# Fitting a nanobody to a Sphingomonas response regulator

The surface this nanobody covers is formed by two helices and a neighboring loop, where acidic side chains lie beside a patch of nonpolar ones. It belongs to a response regulator transcription factor from an unclassified Sphingomonas, and the sequence used may be just one domain of that protein.

Target sequence: MAEFPERTVILIVEDEPFIRMAAVDLLAAEGRVILEAGNAEEALEVIAAEERIDLLFTDINMPGELDGLDLAGIAYRQQPDVKLIVTSGANKLADDEVPDHGLFISKPYSPHELTTLVAAKLGAPS

Starting nanobody (VHH): EVQLAESGGGLVEPGGSLRLSCAASGRIKFIVNMGWGRQAPGKQRELVATIKRDGSTNYVDSVKGRFTISRDNAKNTVYLQMNSLKPEDTAVYYCNALLVSPDLGLLNSWGQGTQVTVSS

Predicted starting complex, target first:
């Protein structure tokens, strides 16, 4: 049985509504608060409103002036202990294009791939 | 450094109108949204209206239909048209901006405030 003495806050950023809904459903669990955004501007509003984000899961390619790598950089500057996972379907990106503690996962990803990666990231010591 | 400069407050009769304006200046890479908050005596500050870069707006229920927020992106300026004012609208009104600085800092900035008083 997992212990959750305090809530774990996950922000999912994805511009495609059905893909975003699927990720929310996959990552929902007791002790987790799942927040959503459809673009970088919405995500920044969420980051500014929340005292702590434990994990940011973001698509790289999103409409607007900021992309998911910009967003990851802003989130990291705001909270250096935030866990970062970035995803893209267009091209495989090397891990070195993500901030030092961030990870990349290619689309399409299986439910098992995503849930395993998230569990590993959230279990990592700070 | 970012400065938010409000203007347009004052004393008005119930049912009257005021127009607030606020200009943002300083080290700004990108303004995510702008808005107006207010703080009445003895109460906490509440955000009453916001406007995003794409022009979409959000209002608290107590001001819907009476207040209109607008923005001039070229001037980094936000306006609040307040119509049908009521005594319960009496408060200090503060300009708000959520912005990104040139060094990728995320800042939630507030102005100094302008007094709005609706006589009873």
């Amino acid at each position: 049985m997992a212990e959750f003495p305090e809530r774990t806050v996950i922000l999912i950023v994805e511009d495609e509504p059905f893909i975003r809904m699927a990720a929310v459903d996959l990552l929902a669990a007791e002790g987790r608060v799942i927040l959503e955004a459809g673009n970088a501007e919405e995500a920044l509003e969420v980051i500014a409103a929340e005292e702590r984000i434990d994990l940011l899961f973001t698509d790289i390619n999103m409409p607007g002036e900021l992309d998911g790598l910009d967003l990851a950089g802003i989130a990291y500057r705001q909270q250096p202990d935030v866990k970062l996972i970035v995803t893209s379907g267009a091209n495989k990106l090397a891990d070195d294009e993500v901030p030092d503690h961030g990870l990349f996962i290619s689309k399409p990803y299986s439910p098992h791939e995503l849930t395993t990666l998230v569990a590993a990231k959230l279990g990592a010591p700070s | 450094e970012v400065q938010l400069a409000e203007s347009g407050g004052g004393l008005v009769e119930p049912g009257g109108s005021l127009r607030l304006s606020c200009a943002a200046s300083g080290r700004i890479k990108f303004i995510v949204n702008m808005g107006w908050g207010r703080q009445a005596p003895g109460k906490q500050r509440e955000l009453v209206a916001t406007i995003k870069r794409d022009g979409s707006t959000n209002y608290v229920d107590s001001v819907k239909g009476r207040f209109t927020i607008s923005r001039d992106n070229a001037k980094n300026t936000v306006y609040l048209q307040m119509n049908s004012l009521k005594p319960e609208d009496t408060a200090v009104y503060y300009c708000n901006a959520l912005l990104v600085s040139p060094d990728l800092g995320l800042l939630n900035s507030w102005g100094q405030g302008t007094q709005v008083t609706v006589s009873s």

All structures and binding effects described here are computed predictions, not experimental measurements. Residues are numbered sequentially along each chain, without an antibody numbering scheme. Mutations are always in the binder, whose binding loops are CDR1, CDR2 and CDR3. Each mutant is made from and compared with the working design, the best one so far.

## 1. R53S

Problem: Binder Arg53, in CDR2, forms a salt bridge with target Glu65. What happens when R53S puts a small, neutral serine there?

Solution: Predicted binding is about the same, so the working design stays. Ser53 only grazes target Glu41, while binder Pro102 gains a backbone hydrogen bond to target Arg77. The salt bridge appears dispensable, or its loss is offset.

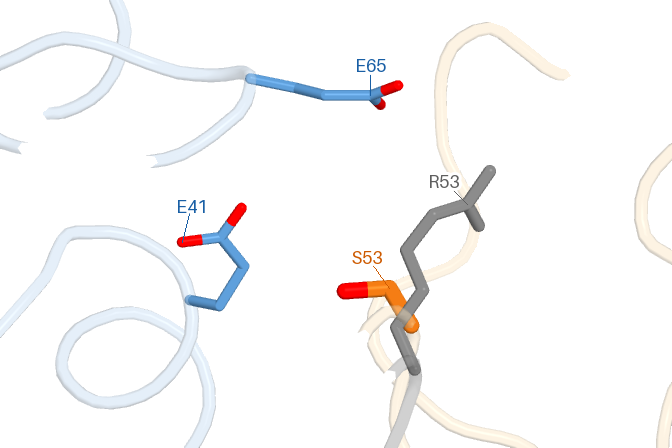
R53S near target Glu41 and Glu65, with the old side chain in gray, the new one in orange and target residues in blue. Only one of the repeated predictions is pictured each time, with dashes for its possible hydrogen bonds; the text goes by what most predictions agree on, which may be fewer bonds.

## 2. K52L, D54S, L104M

Problem: In CDR2, Lys52 forms a salt bridge with target Glu45 and Asp54 has no steady partner. In CDR3, Leu104 rests on target Ile74. How do K52L, D54S and L104M fare together?

Solution: The mutant is predicted to bind far worse and is dropped. It has no reliable modelled position on the target, so contacts cannot show which mutation is responsible.

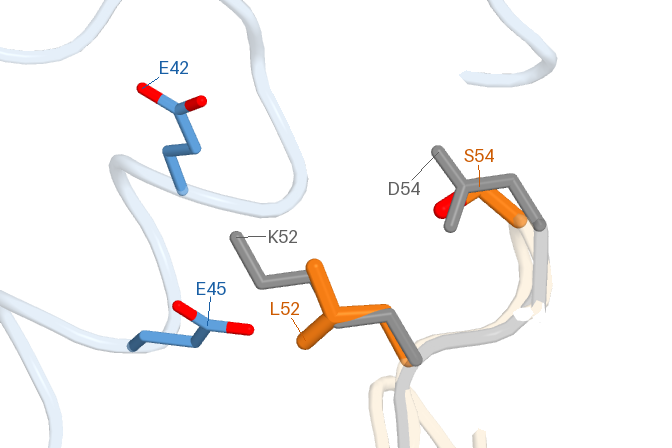
K52L and D54S, laid onto the working design's pose, near target Glu42 and Glu45.

## 3. L106M

Problem: Leu106, in CDR3, nestles against target Leu44, Ile47 and Ala48. L106M keeps the side chain nonpolar but makes it unbranched and more flexible. What follows?

Solution: This mutant is expected to be a much weaker binder, and leucine stays. No convincing complex emerges. Since the mutation stands alone, it suggests that this patch needs leucine's shape as well as its hydrophobicity.

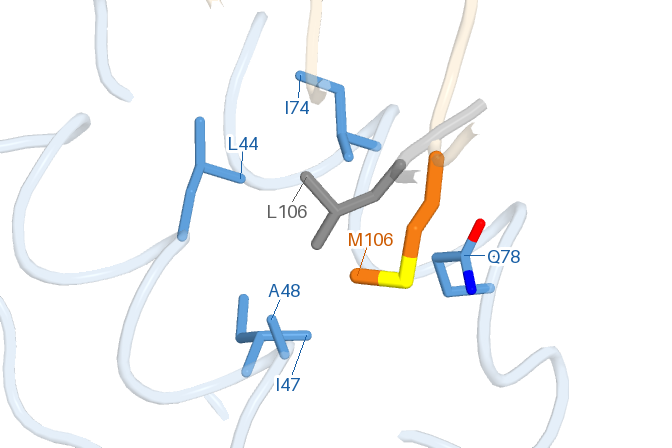
L106M among target Leu44, Ile47, Ala48, Ile74 and Gln78.

## 4. G105W, L106S

Problem: In CDR3, Gly105 brushes target Arg77, and Leu106 covers target Leu44, Ile47 and Ala48. What comes of shifting bulk along the loop with G105W and L106S?

Solution: The pair is predicted to destabilize the complex greatly and is not kept. The binder's placement becomes uncertain. Serine probably cannot cover the nonpolar patch, though tryptophan may also disturb the loop.

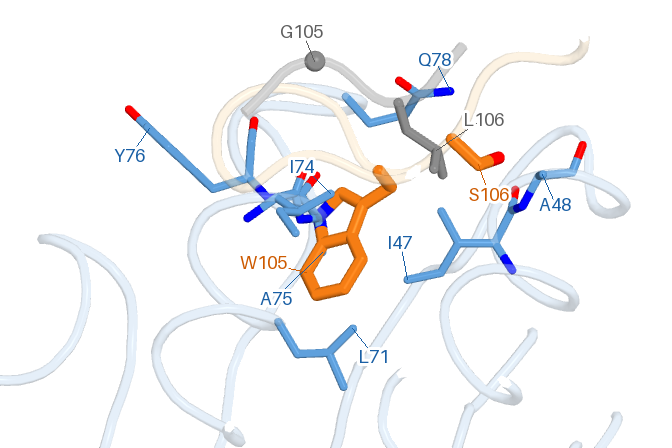
G105W and L106S on the working design's pose, with target residues including Ile47, Ala48, Ile74 and Gln78.

## 5. R53H, L106Q

Problem: R53H replaces the arginine paired with target Glu65, and L106Q puts an amide where leucine meets target Leu44, Ile47 and Ala48. How does the complex respond?

Solution: Far worse binding is predicted, leaving the working design unchanged. There is no dependable structure to inspect. A polar amide is plausibly costly against nonpolar side chains, but its effect cannot be separated from the histidine's.

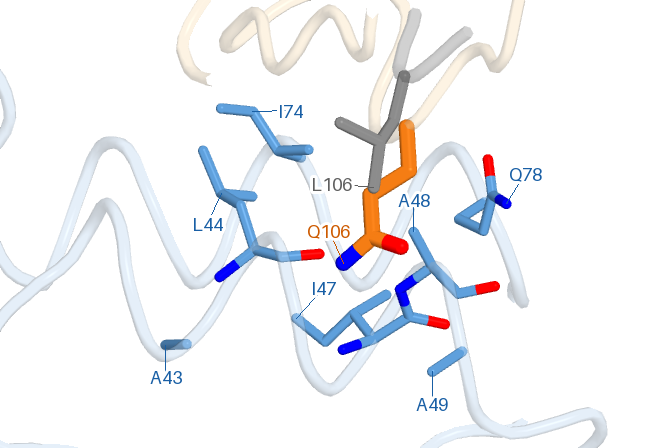
L106Q overlaid on the working design's pose, near target Leu44, Ile47, Ala48 and their neighbors.

## 6. F30H, G105K

Problem: Phe30, in CDR1, lies against target Glu41, Glu65 and Leu66, while binder Gly105 lightly touches target Arg77. What do F30H and G105K do?

Solution: The mutant is predicted to bind better and becomes the working design. His30 keeps the old packing partners and adds hydrogen bonds to target Glu41 and Glu65, whereas Lys105 hardly meets target Arg77. A ring that donates hydrogen bonds probably suits this acidic spot, although neither mutation is tested alone.

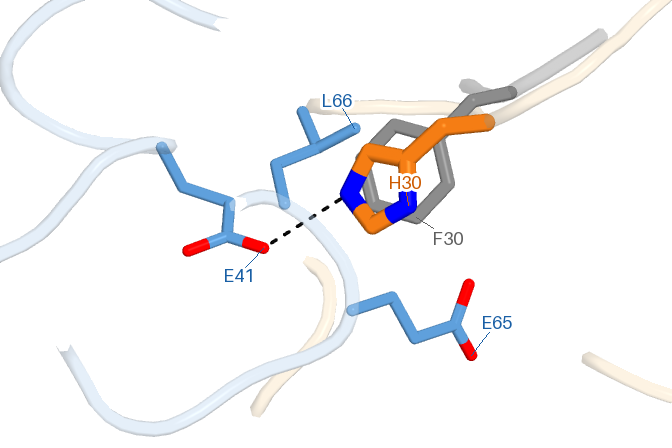
F30H beside target Glu41, Glu65 and Leu66.

## 7. V32F, R53K, L106Y

Problem: Val32, in CDR1, contacts target Glu41 and Leu44. Binder Arg53 pairs with target Glu65, and binder Leu106 now reaches target Gln78 as well as the nonpolar patch. What is the effect of V32F, R53K and L106Y?

Solution: A much weaker binder is expected, and the mutant is set aside. How it would sit on the target is unclear. Either aromatic ring might crowd a space that held a smaller side chain.

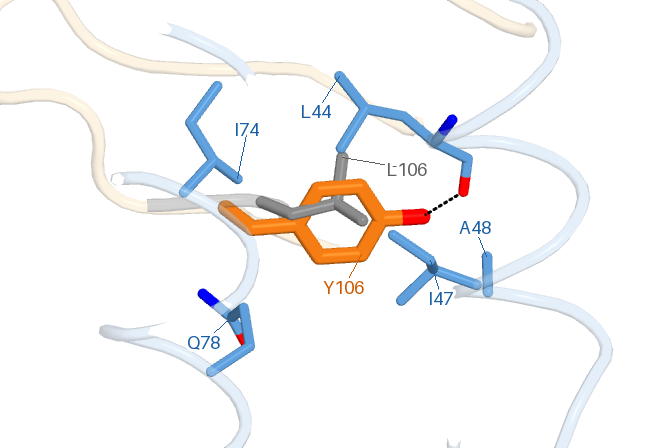
L106Y with target Leu44, Ile47, Ala48, Ile74 and Gln78.

## 8. R53E, L104F

Problem: R53E reverses the charge facing target Glu65, and L104F enlarges the CDR3 residue resting on target Ile74. Where does the balance fall?

Solution: Predicted binding is essentially unchanged, and neither mutation is adopted. Glu53 sits near the like charges of target Glu41 and Glu65, while Phe104 spreads across target Asp70, Ile74 and Arg77. Broader packing may cancel the repulsion, or both effects may be small.

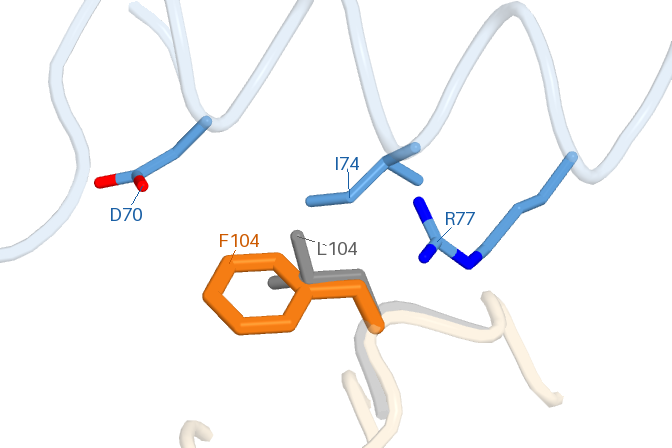
L104F next to target Asp70, Ile74 and Arg77.

## 9. L98F, L106I

Problem: In CDR3, Leu98 touches target Glu45 and Ala48, and Leu106 touches target Leu44, Ile47, Ala48 and Gln78. How do the nonpolar swaps L98F and L106I perform?

Solution: They are predicted to destabilize the complex severely and are discarded. Phe98 adds contact with target Leu44, but Ile106 meets only target Leu44 and Ile74. Binder Val32 loses target Leu44, and binder Leu104 gains target Gly73. The altered shapes seem to rearrange the packing, and either could be responsible.

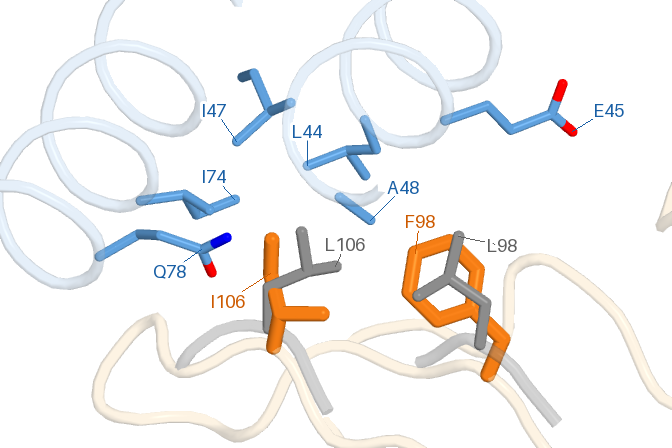
L98F and L106I amid target Leu44, Glu45, Ile47, Ala48, Ile74 and Gln78.

## 10. L98N, L104N, L106W

Problem: Binder Leu98 rests on target Glu45 and Ala48, Leu104 on target Ile74, and Leu106 on the patch around target Leu44. What if L98N, L104N and L106W replace all three?

Solution: The mutant is predicted to bind much worse, so the leucines remain. No trustworthy arrangement of the complex is found. Lost nonpolar contact from the asparagines and crowding from tryptophan are both plausible causes.

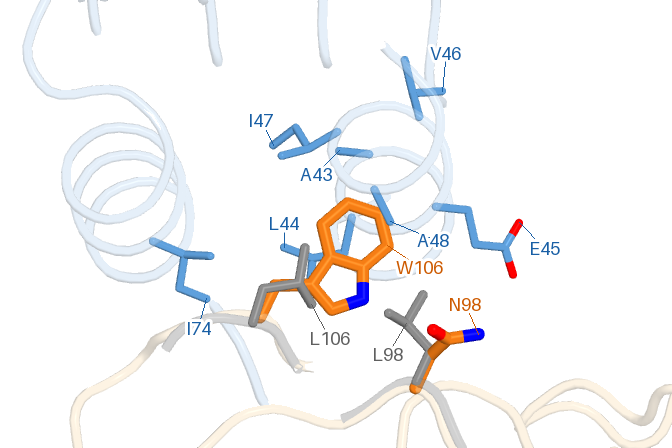
L98N and L106W placed on the working design's pose, with target residues including Leu44, Glu45, Ala48 and Ile74.

## 11. K29R, K52L, R53S

Problem: Lys29, in CDR1, skims target Leu66. Binder Lys52 and Arg53 form salt bridges with target Glu45 and Glu65, respectively. What results from K29R, K52L and R53S?

Solution: This mutant is expected to be a stronger binder, and all three mutations enter the working design. Arg29 forms a salt bridge with target Asp70, and Leu52 lies against target Glu45. Ser53 packs against target Glu41 and hydrogen-bonds to target Glu45 through both backbone and side chain. Meanwhile, binder Asp54 approaches the like charge of target Glu42, and binder Leu106 leaves target Ile47 and Ala48.

The binder seems to settle differently, with shorter side chains perhaps letting CDR2 approach the helix. R53S alone changes little and K52L is part of the much poorer mutant 2, so the gain may come from Arg29 or from the combination.

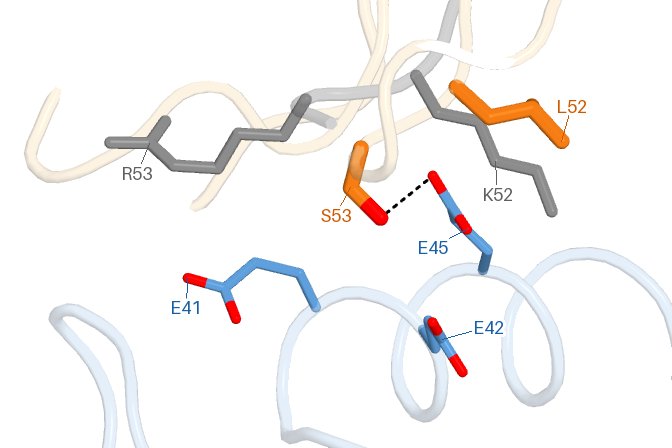
K52L and R53S near target Glu41, Glu42 and Glu45, with the old binder laid onto the new pose.

## 12. L52S, S53G, L104I

Problem: Binder Leu52 contacts target Glu45, Ser53 engages target Glu41 and Glu45, and Leu104 now touches target Ile74 and Arg77. What do L52S, S53G and L104I bring?

Solution: Worse binding is predicted, and the working design stands. Ser52 hydrogen-bonds to target Glu45, but Gly53 has no lasting contact and Ile104 keeps only target Ile74. Binder Leu106 trades target Gln78 for Ala48, and binder Asp54 moves away from target Glu42. The new hydrogen bond may not repay the lost contacts.

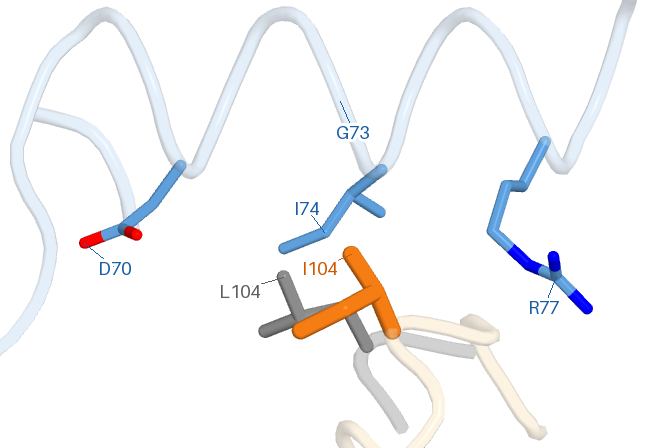
L104I alongside target Asp70, Gly73, Ile74 and Arg77.

## 13. L106Y

Problem: In the working design, Leu106 contacts target Leu44 and Gln78. How does L106Y behave on its own in this setting?

Solution: It is predicted to destabilize the complex sharply and is rejected. The binder cannot be placed with confidence. Even with its changed contacts, this position apparently still needs leucine's size and shape.

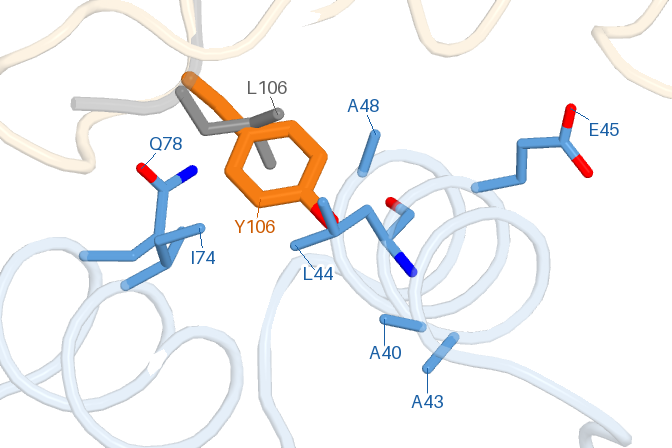
L106Y superimposed on the working design's pose, with target residues including Leu44, Ala48, Ile74 and Gln78.

## 14. R29W, L104I, L106R

Problem: Binder Arg29 pairs with target Asp70, Leu104 meets target Ile74 and Arg77, and Leu106 meets target Leu44 and Gln78. What happens with R29W, L104I and L106R?

Solution: The mutant is expected to be a far weaker binder and goes no further. Its bound geometry is unresolved. Removing a salt bridge and putting charge against nonpolar surface could both contribute.

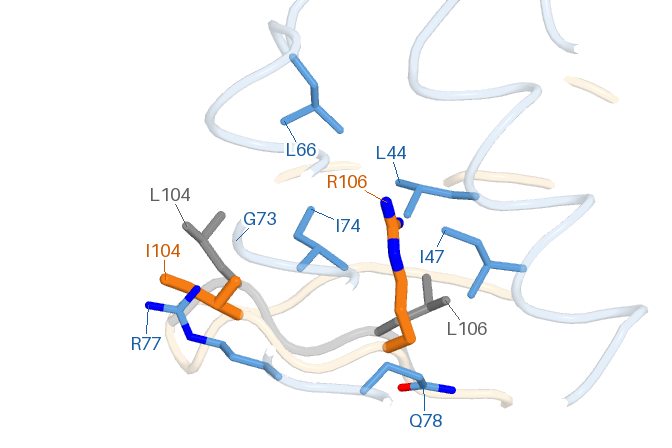
L104I and L106R on the working design's pose, near target residues including Leu44, Ile74, Arg77 and Gln78.

## 15. L52N, S53V, L98N

Problem: Binder Leu52, Ser53 and Leu98 all gather around target Glu45. How do L52N, S53V and L98N, which swap polar and nonpolar character, affect the complex?

Solution: The mutant is predicted to bind far worse and is not retained. Asn52 still touches target Glu45, but Val53 has no steady partner and Asn98 keeps only target Ala48. In CDR1, His30 loses its hydrogen bond to target Glu41 and its packing against target Glu65, and Val32 loses target Glu41. Disturbing this cluster seems to loosen the neighboring loop too.

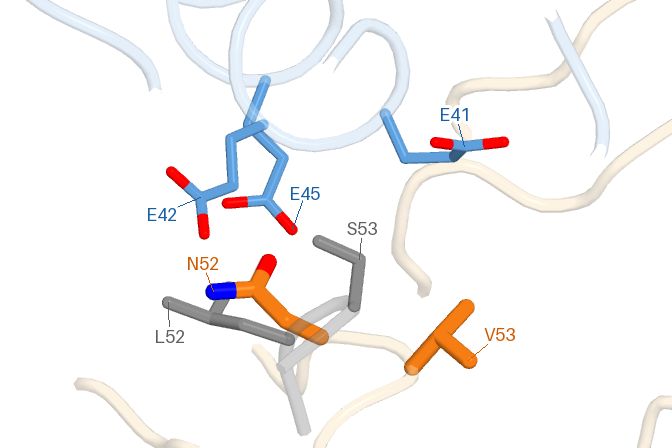
L52N and S53V by target Glu41, Glu42 and Glu45.

## 16. S101D

Problem: Ser101, in CDR3, makes no consistent contact with the target. What does adding a negative charge through S101D do?

Solution: The mutation is predicted to stabilize the complex and joins the working design. Asp101 has no steady target contact either, and binder Leu104 loses target Arg77, so the contacts do not explain the gain. An effect on loop shape is one possibility.

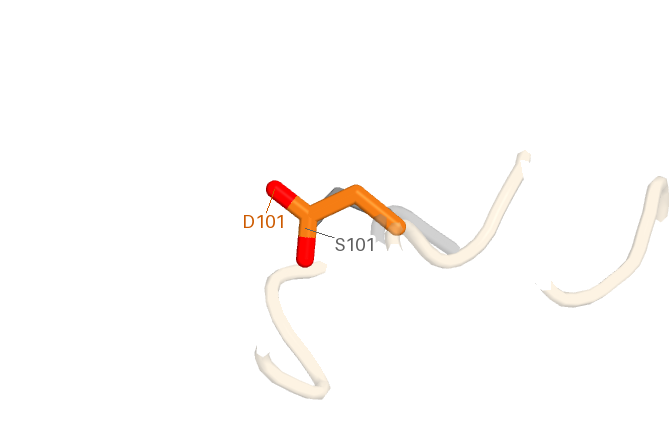
S101D, with no target residue close enough to be drawn.

## 17. S53G, D54F, L104I

Problem: Binder Ser53 engages target Glu41 and Glu45, Asp54 sits near the like-charged target Glu42, and Leu104 rests on target Ile74. What is the net effect of S53G, D54F and L104I?

Solution: A much weaker binder is expected, so none is kept. Gly53 makes a backbone hydrogen bond to target Glu41, Phe54 lies against target Asn39, Glu41, Pro63 and Gly64, and Ile104 touches target Ile74 and Arg77. Binder His30 gains a hydrogen bond to target Glu65, while binder Val32 loses target Glu45 and binder Leu106 loses target Gln78. Giving up Ser53's hydrogen bonds to target Glu45 may outweigh the new contacts, though no mutation is isolated.

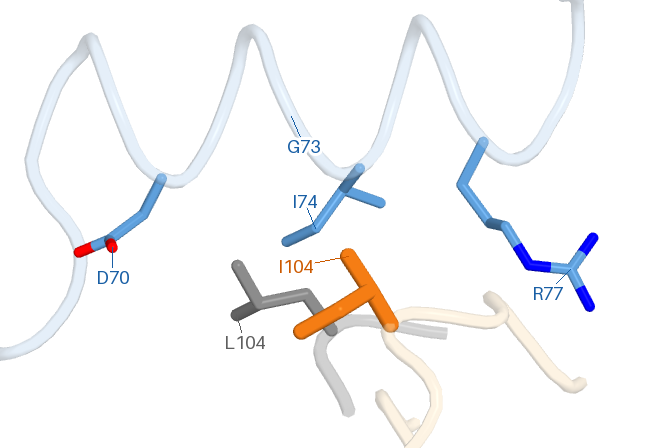
L104I with target Asp70, Gly73, Ile74 and Arg77.

## The final design and what the target favors

Mutant 16 is the best overall and is predicted to bind far better than the starting nanobody, with a confidently modelled interface. It carries K29R, F30H, K52L, R53S, S101D and G105K.

Final sequence: EVQLAESGGGLVEPGGSLRLSCAASGRIRHIVNMGWGRQAPGKQRELVATILSDGSTNYVDSVKGRFTISRDNAKNTVYLQMNSLKPEDTAVYYCNALLVDPDLKLLNSWGQGTQVTVSS

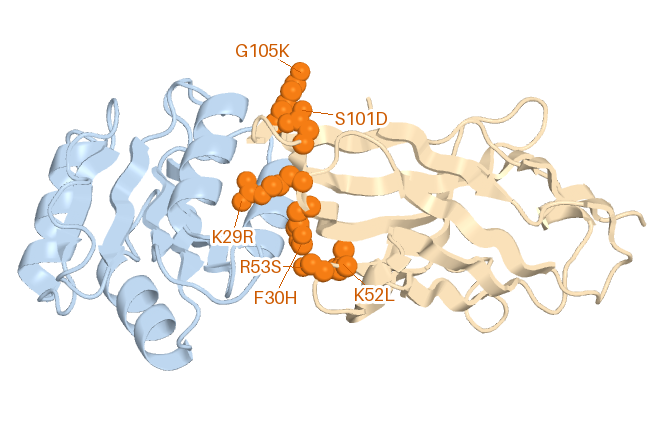
The whole final complex, with the target in pale blue, the binder in pale orange and side chains that differ from the start as orange spheres.

On the acidic part of the site, the predictions favor hydrogen-bond donors supported by nonpolar packing. Binder His30 bonds to target Glu41, and binder Asn33 and Ser53 bond to target Glu45, around which binder Val32, Leu52 and Leu98 pack. Binder Arg29 supplies a positive partner for target Asp70, but positions 52 and 53 need no positive charge in this combination.

On the nonpolar part, they favor aliphatic CDR3 side chains: Val100 and Leu104 against target Ile74, and above all Leu106 against target Leu44 and Gln78. Binder Asp103 adds a backbone hydrogen bond to target Arg77, and aspartate is preferred to serine at binder position 101 for reasons the contacts leave open.

The clearest thing to avoid is replacing binder Leu106, since every mutant that does so is predicted to bind far worse, even with methionine as the only change. With less certainty, because the mutations come in groups, the predictions also disfavor asparagine at binder position 98, isoleucine at 104, and exchanging Ser53 for a residue with no hydrogen-bonding side chain.